The binder covers a patch of helices and loops where oily and polar side chains mix, on a putative metallopeptidase domain-containing protein from Chromohalobacter.

Target sequence: MKNGVVTHLASYVARKRGDVRDKESWALKDEQLALWEADRRVWSDEVPLNADLAASLPLIPVIDDRLVTATTDGHALYFDARFSATLDTASRRYLQAHLLWHCAFGYLLPDDPEHALWHLAWDHEINSLLLQQGYALPSSSVLFFAKVTRPANEVYDWLLTHPALEQELPTDRLWQECLTSPSSRHARRDADFRLGTVDRRLTESWRAHTRMLANDYRCTQHLPIPIAKRLRDL

Starting binder, 79 residues: SRERIERAMEDILEEVGIPEDERRQIVSEVFEQAEDSDDPDDIDEAALLIFLFMLLKNGYIDREQFNDLEARLERILED

Every structure and outcome here is computed, with no experiment behind it. Each design is compared with the template, the best design so far. Mutations are in the binder, and the residues they contact are the target's.

Q: Take I to N at position 50 and F to K at 53, where I50 rests on F145 and F53 on L131, Q132 and V148. What happens to binding?

A: Predicted strength falls sharply, and no reliable pose emerges. Polar side chains probably suit this oily patch poorly, though the mutations cannot be judged separately.

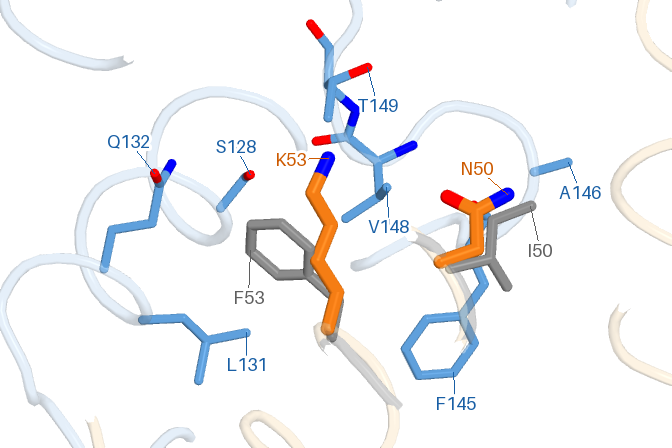
I to N at 50 and F to K at 53, overlaid on the earlier pose near L131 and F145, with old side chains gray, new ones orange and target residues blue. In every panel, a dashed line is a polar contact in that particular model; the text goes by what most predictions agree on, which may be fewer bonds.

Q: Next is D to E at position 36, whose backbone hydrogen-bonds to W158. Would skipping it mean missing a better binder?

A: No, predicted binding is about the same. The backbone bond persists, and the longer acid adds no contact.

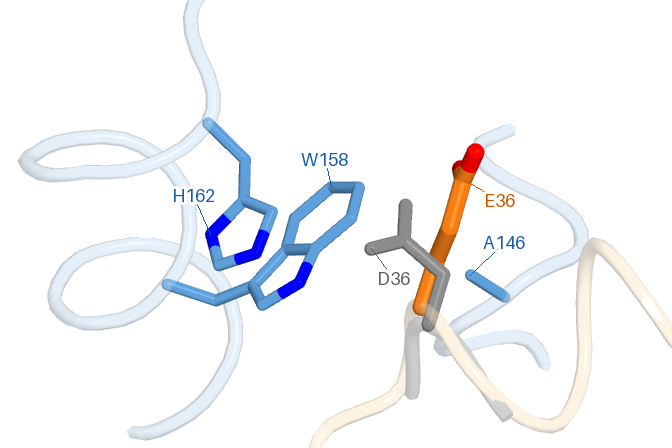
D to E at 36, beside A146, W158 and H162.

Q: With D to L at that same position beside W158, does binding go down?

A: No, it is predicted to rise greatly, and this becomes the template. The backbone bond remains, while the binder's Q33 gains contact with F145 and its F53 with T149. Leucine probably suits the nonpolar surroundings better than either acid.

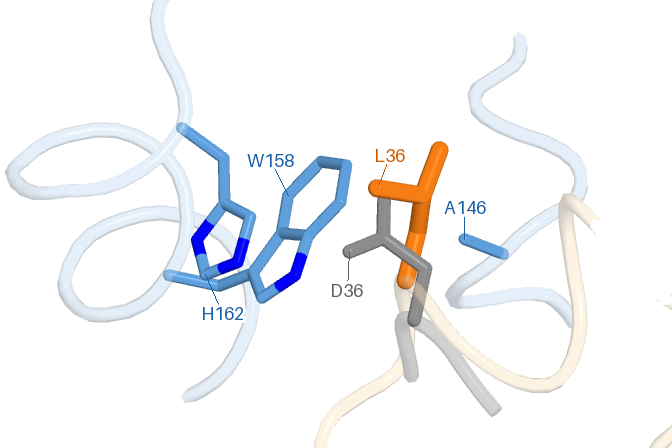
D to L at 36, beside A146, W158 and H162.

Q: Consider S to I at position 37 and D to E at 38. S37 touches A146 and bonds through its backbone to K147; D38 hydrogen-bonds to H162. Is binding diminished?

A: Yes, severely, in the prediction. No dependable pose remains, and either mutation could be responsible.

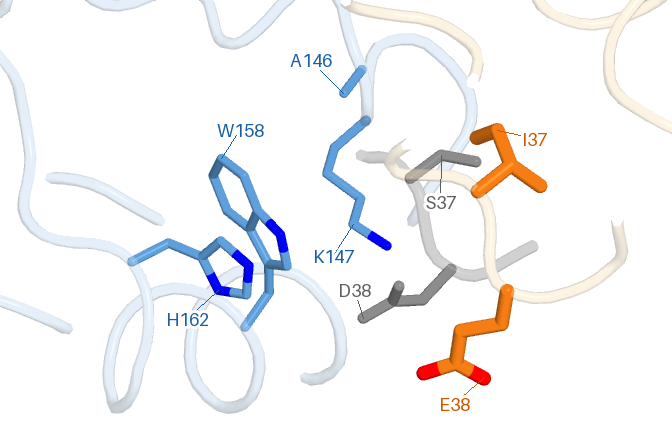
S to I at 37 and D to E at 38, near K147 and H162.

Q: Try F to Y at position 53 and L to A at 56. Both originals touch L131, and F53 also meets Q132, F145, V148 and T149. Is binding increased, decreased or unchanged?

A: Decreased, by prediction. Y53 gains S128 and a hydrogen bond to Q132 but leaves F145. A56 only grazes L131, which the binder's K57 also loses. The lost packing may outweigh the new bond.

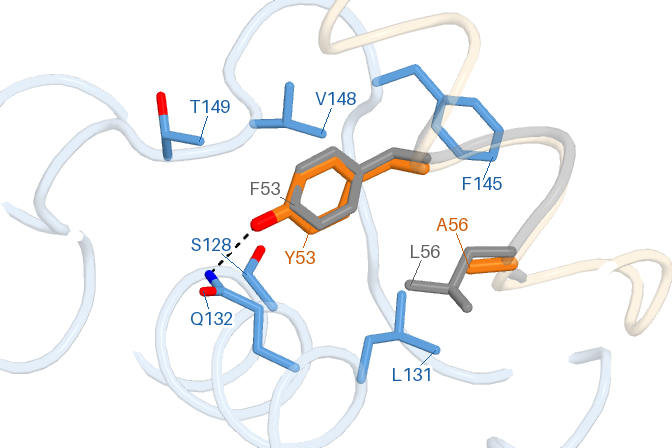
F to Y at 53 and L to A at 56, near L131 and Q132.

Q: Now pair Q to R at position 33 with L to A at 56, against L131. Q33 lies on F145 and hydrogen-bonds to the A146 backbone. What is the impact?

A: Predicted strength drops steeply. R33 keeps F145 but loses the bond, and A56 again hardly reaches L131. Both losses may matter, despite new contacts elsewhere with S128 and G134.

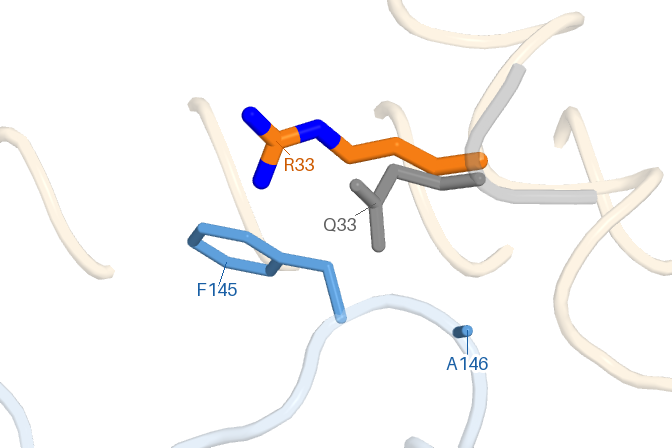
Q to R at 33, beside F145 and A146.

Q: Take S to I at position 37 alone, where serine meets A146 and K147. Would skipping it cost us a better binder?

A: No, predicted binding collapses, with no trustworthy pose. This mutation suffices to do the damage, probably because branched isoleucine is too bulky here.

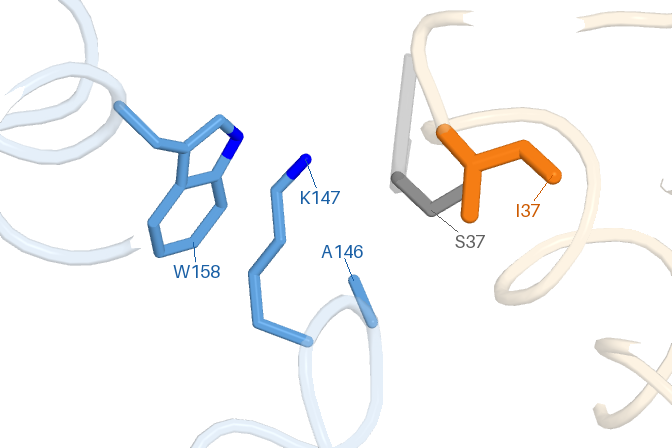
S to I at 37, near A146, K147 and W158.

Q: Consider L to N at position 49, which touches V148, and R to A at 63, which brushes Q132 and Q133. Does binding go down?

A: No, it is predicted to rise, and both mutations enter the template. N49 meets T149, while A63 skims L131, Q132 and G134. The binder's L56 and F66 gain Q132, and its F53 trades L131 and T149 for S128. Smaller side chains may let the helices settle differently.

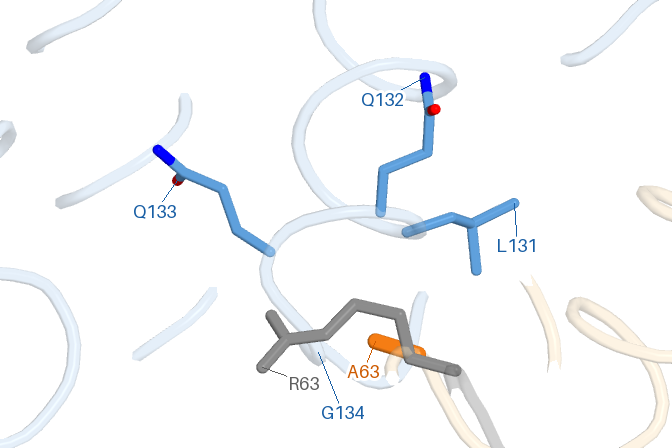
R to A at 63, near L131, Q132 and G134.

Q: Combine L to I at position 36, N to D at 49, I to Y at 50 and L to V at 56. The originals meet, respectively, W158; T149; F145 and A146; and L131 and Q132. Is binding diminished?

A: Yes, drastically, by prediction. With no credible pose, the contacts cannot single out a cause.

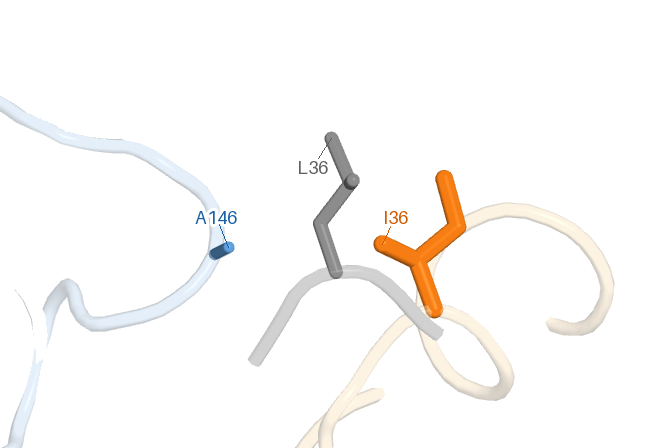
L to I at 36, beside A146.

Q: How would you classify E to Y at position 70, where glutamate just reaches P226?

A: Predicted binding is decreased. Y70 lies against P226 and hydrogen-bonds to K229, and the binder's N67 gains P224, but its Q33 loses F145. Gains at the rim may unsettle the centre.

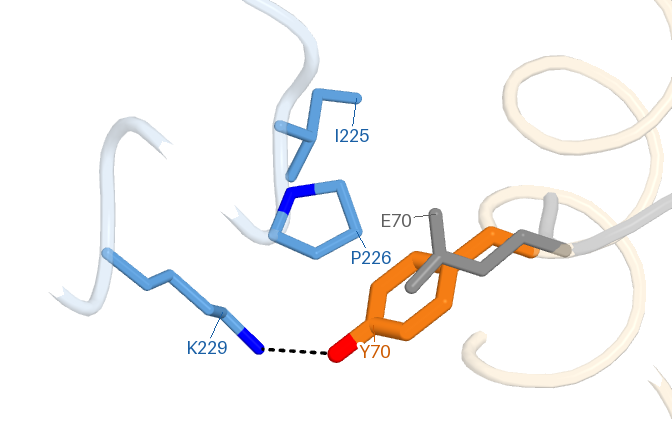
E to Y at 70, near P226 and K229.

Q: Take L to Q at position 36, A to P at 63, F to A at 66 and N to G at 67. L36 bonds to W158, A63 skims L131, Q132 and G134, F66 rests on Q132, and N67 grazes P224. What is the impact?

A: Predicted strength decreases. Q36 keeps the backbone bond and P63 presses on Q132 and G134, but A66 and G67 hold no lasting contact. The binder's D38 and L56 also lose their partners, so thinner coverage may be the cause.

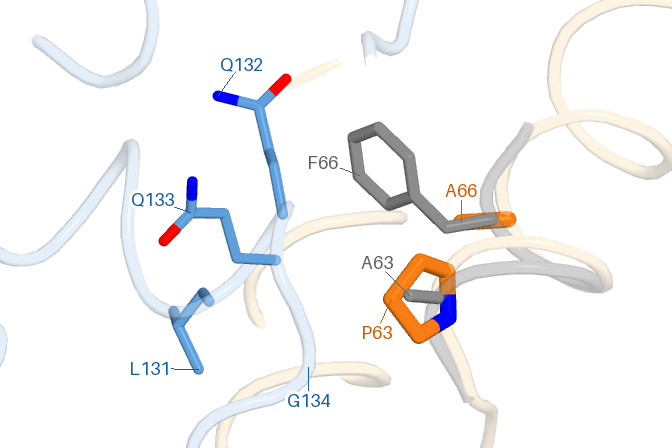
A to P at 63 and F to A at 66, near Q132 and G134.

Q: Next is L to E at position 56, which lies against L131 and Q132. Would leaving it out forfeit a better binder?

A: No, predicted binding declines sharply. E56 keeps only L131. Despite gains elsewhere, the binder's D38 loses H162, its F53 loses F145 and its F66 loses Q132. A charge against leucine is probably costly.

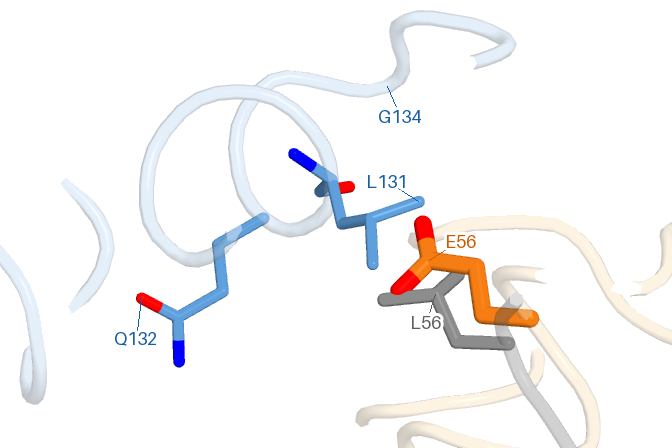
L to E at 56, beside L131 and Q132.

Q: Combine L to I at position 36, L to G at 56, A to V at 63 and F to H at 66. L36 bonds to W158; the others sit around Q132. Does binding go down?

A: Yes, it is predicted to plunge, leaving no reliable pose. Glycine removes a packing side chain and may loosen the helix, but any of the four could contribute.

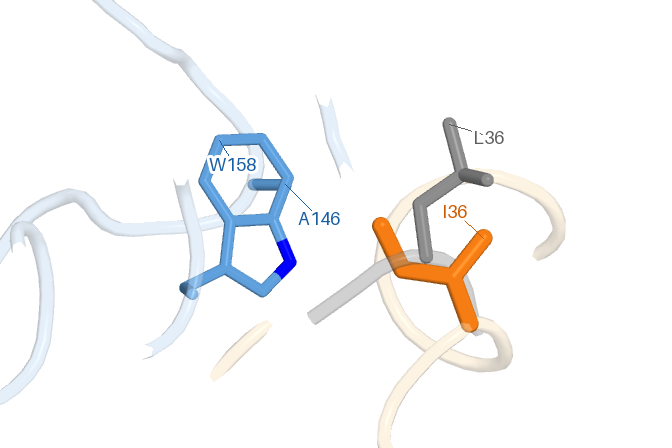
L to I at 36, overlaid on the earlier pose near A146 and W158.

Q: Try L to N at position 36, D to Y at 38, N to M at 49 and K to Y at 57. The first three meet W158, H162 and T149 respectively; K57 lies across L131, L137, L143 and F145. Is binding diminished?

A: Yes, heavily, in the model. M49 and Y57 keep those partners, and Y38 switches to A146, T149 and R150. However, N36 loses steady contact, the binder's Q33 loses both partners, and its S37 leaves A146. The second helix has probably lost its seating.

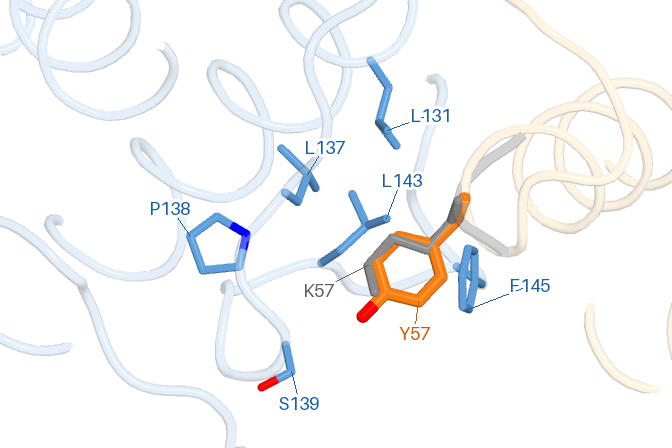
K to Y at 57, near L131, L137, L143 and F145.

Q: How would you classify D to E at position 41, a loop residue without steady target contact?

A: Predicted binding is essentially unchanged. E41 also stays clear of the target and keeps the same charge.

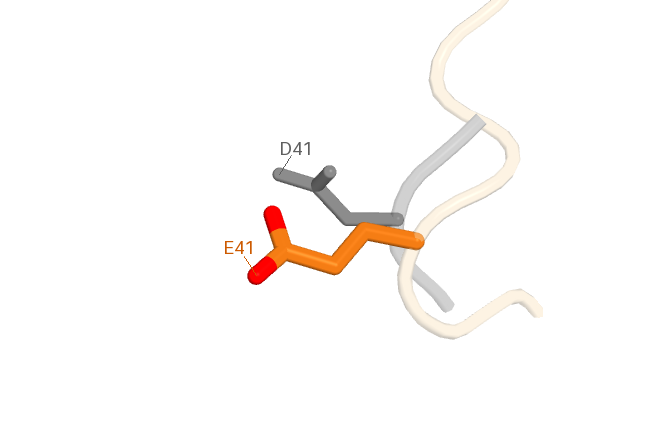
D to E at 41, with no target residue close enough to draw.

Q: Take L to M at position 13, S to E at 28, N to Y at 58 and N to F at 67. Only N67 touches the target, lightly, at P224. What is the impact?

A: Predicted strength increases, and all four join the template. Y58 rests on F145, and F67 on Q132, P224, P226 and I227. M13 and E28 make no steady contact, so the rings are the likelier contributors, though neither is tested alone.

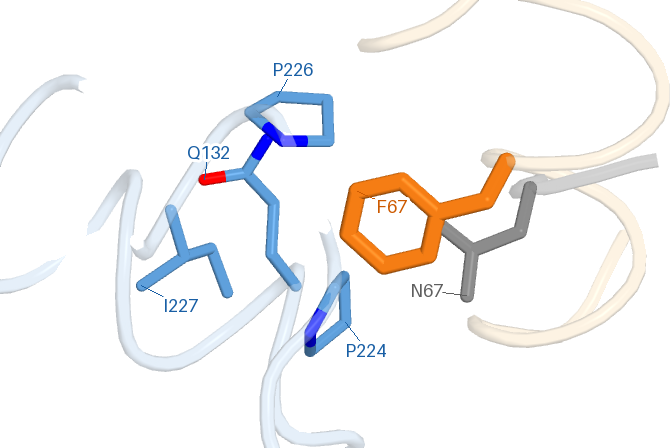
N to F at 67, near Q132, P224, P226 and I227.

Q: Consider L to E at position 36, D to S at 38, M to F at 54 and L to Y at 56. L36 now lies on A146 and W158, D38 bonds to H162, M54 touches F145, and L56 meets L131 and Q132. Would skipping this mean missing a better binder?

A: No, predicted binding falls steeply and no convincing pose survives. Added charge and crowding are both plausible causes.

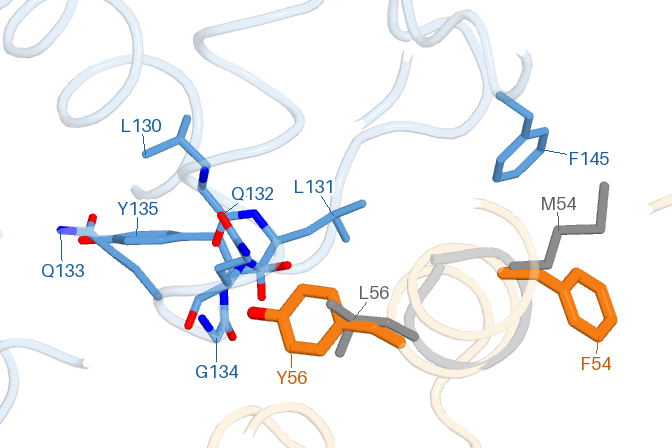
M to F at 54 and L to Y at 56, overlaid on the earlier pose near L131 and F145.

The best design carries M13, E28, L36, N49, Y58, A63 and F67, and is predicted to bind far better than the start: SRERIERAMEDIMEEVGIPEDERRQIVEEVFEQAELSDDPDDIDEAALNIFLFMLLKYGYIDAEQFFDLEARLERILED

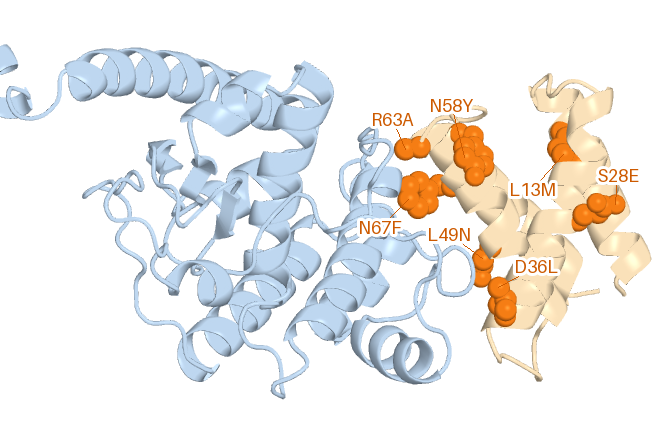
The final complex, target pale blue and binder pale orange, with changed side chains as orange spheres.

What does this target want? The predictions favor nonpolar packing around its F145 and L131, supplied by the binder's I50, F53, M54, L56, Y58 and the long stem of K57. They favor leucine at 36, the clearest single gain, with a small serine at 37 and hydrogen bonds from Q33 and D38 to the target's A146 and H162. The binder's N49 and A63 help as a pair, and its rings at 66 and 67 cover the target's Q132 and nearby prolines. The predictions argue against isoleucine at 37, an acid at 56 and tyrosine at 70, and every design that replaces L56 fares worse.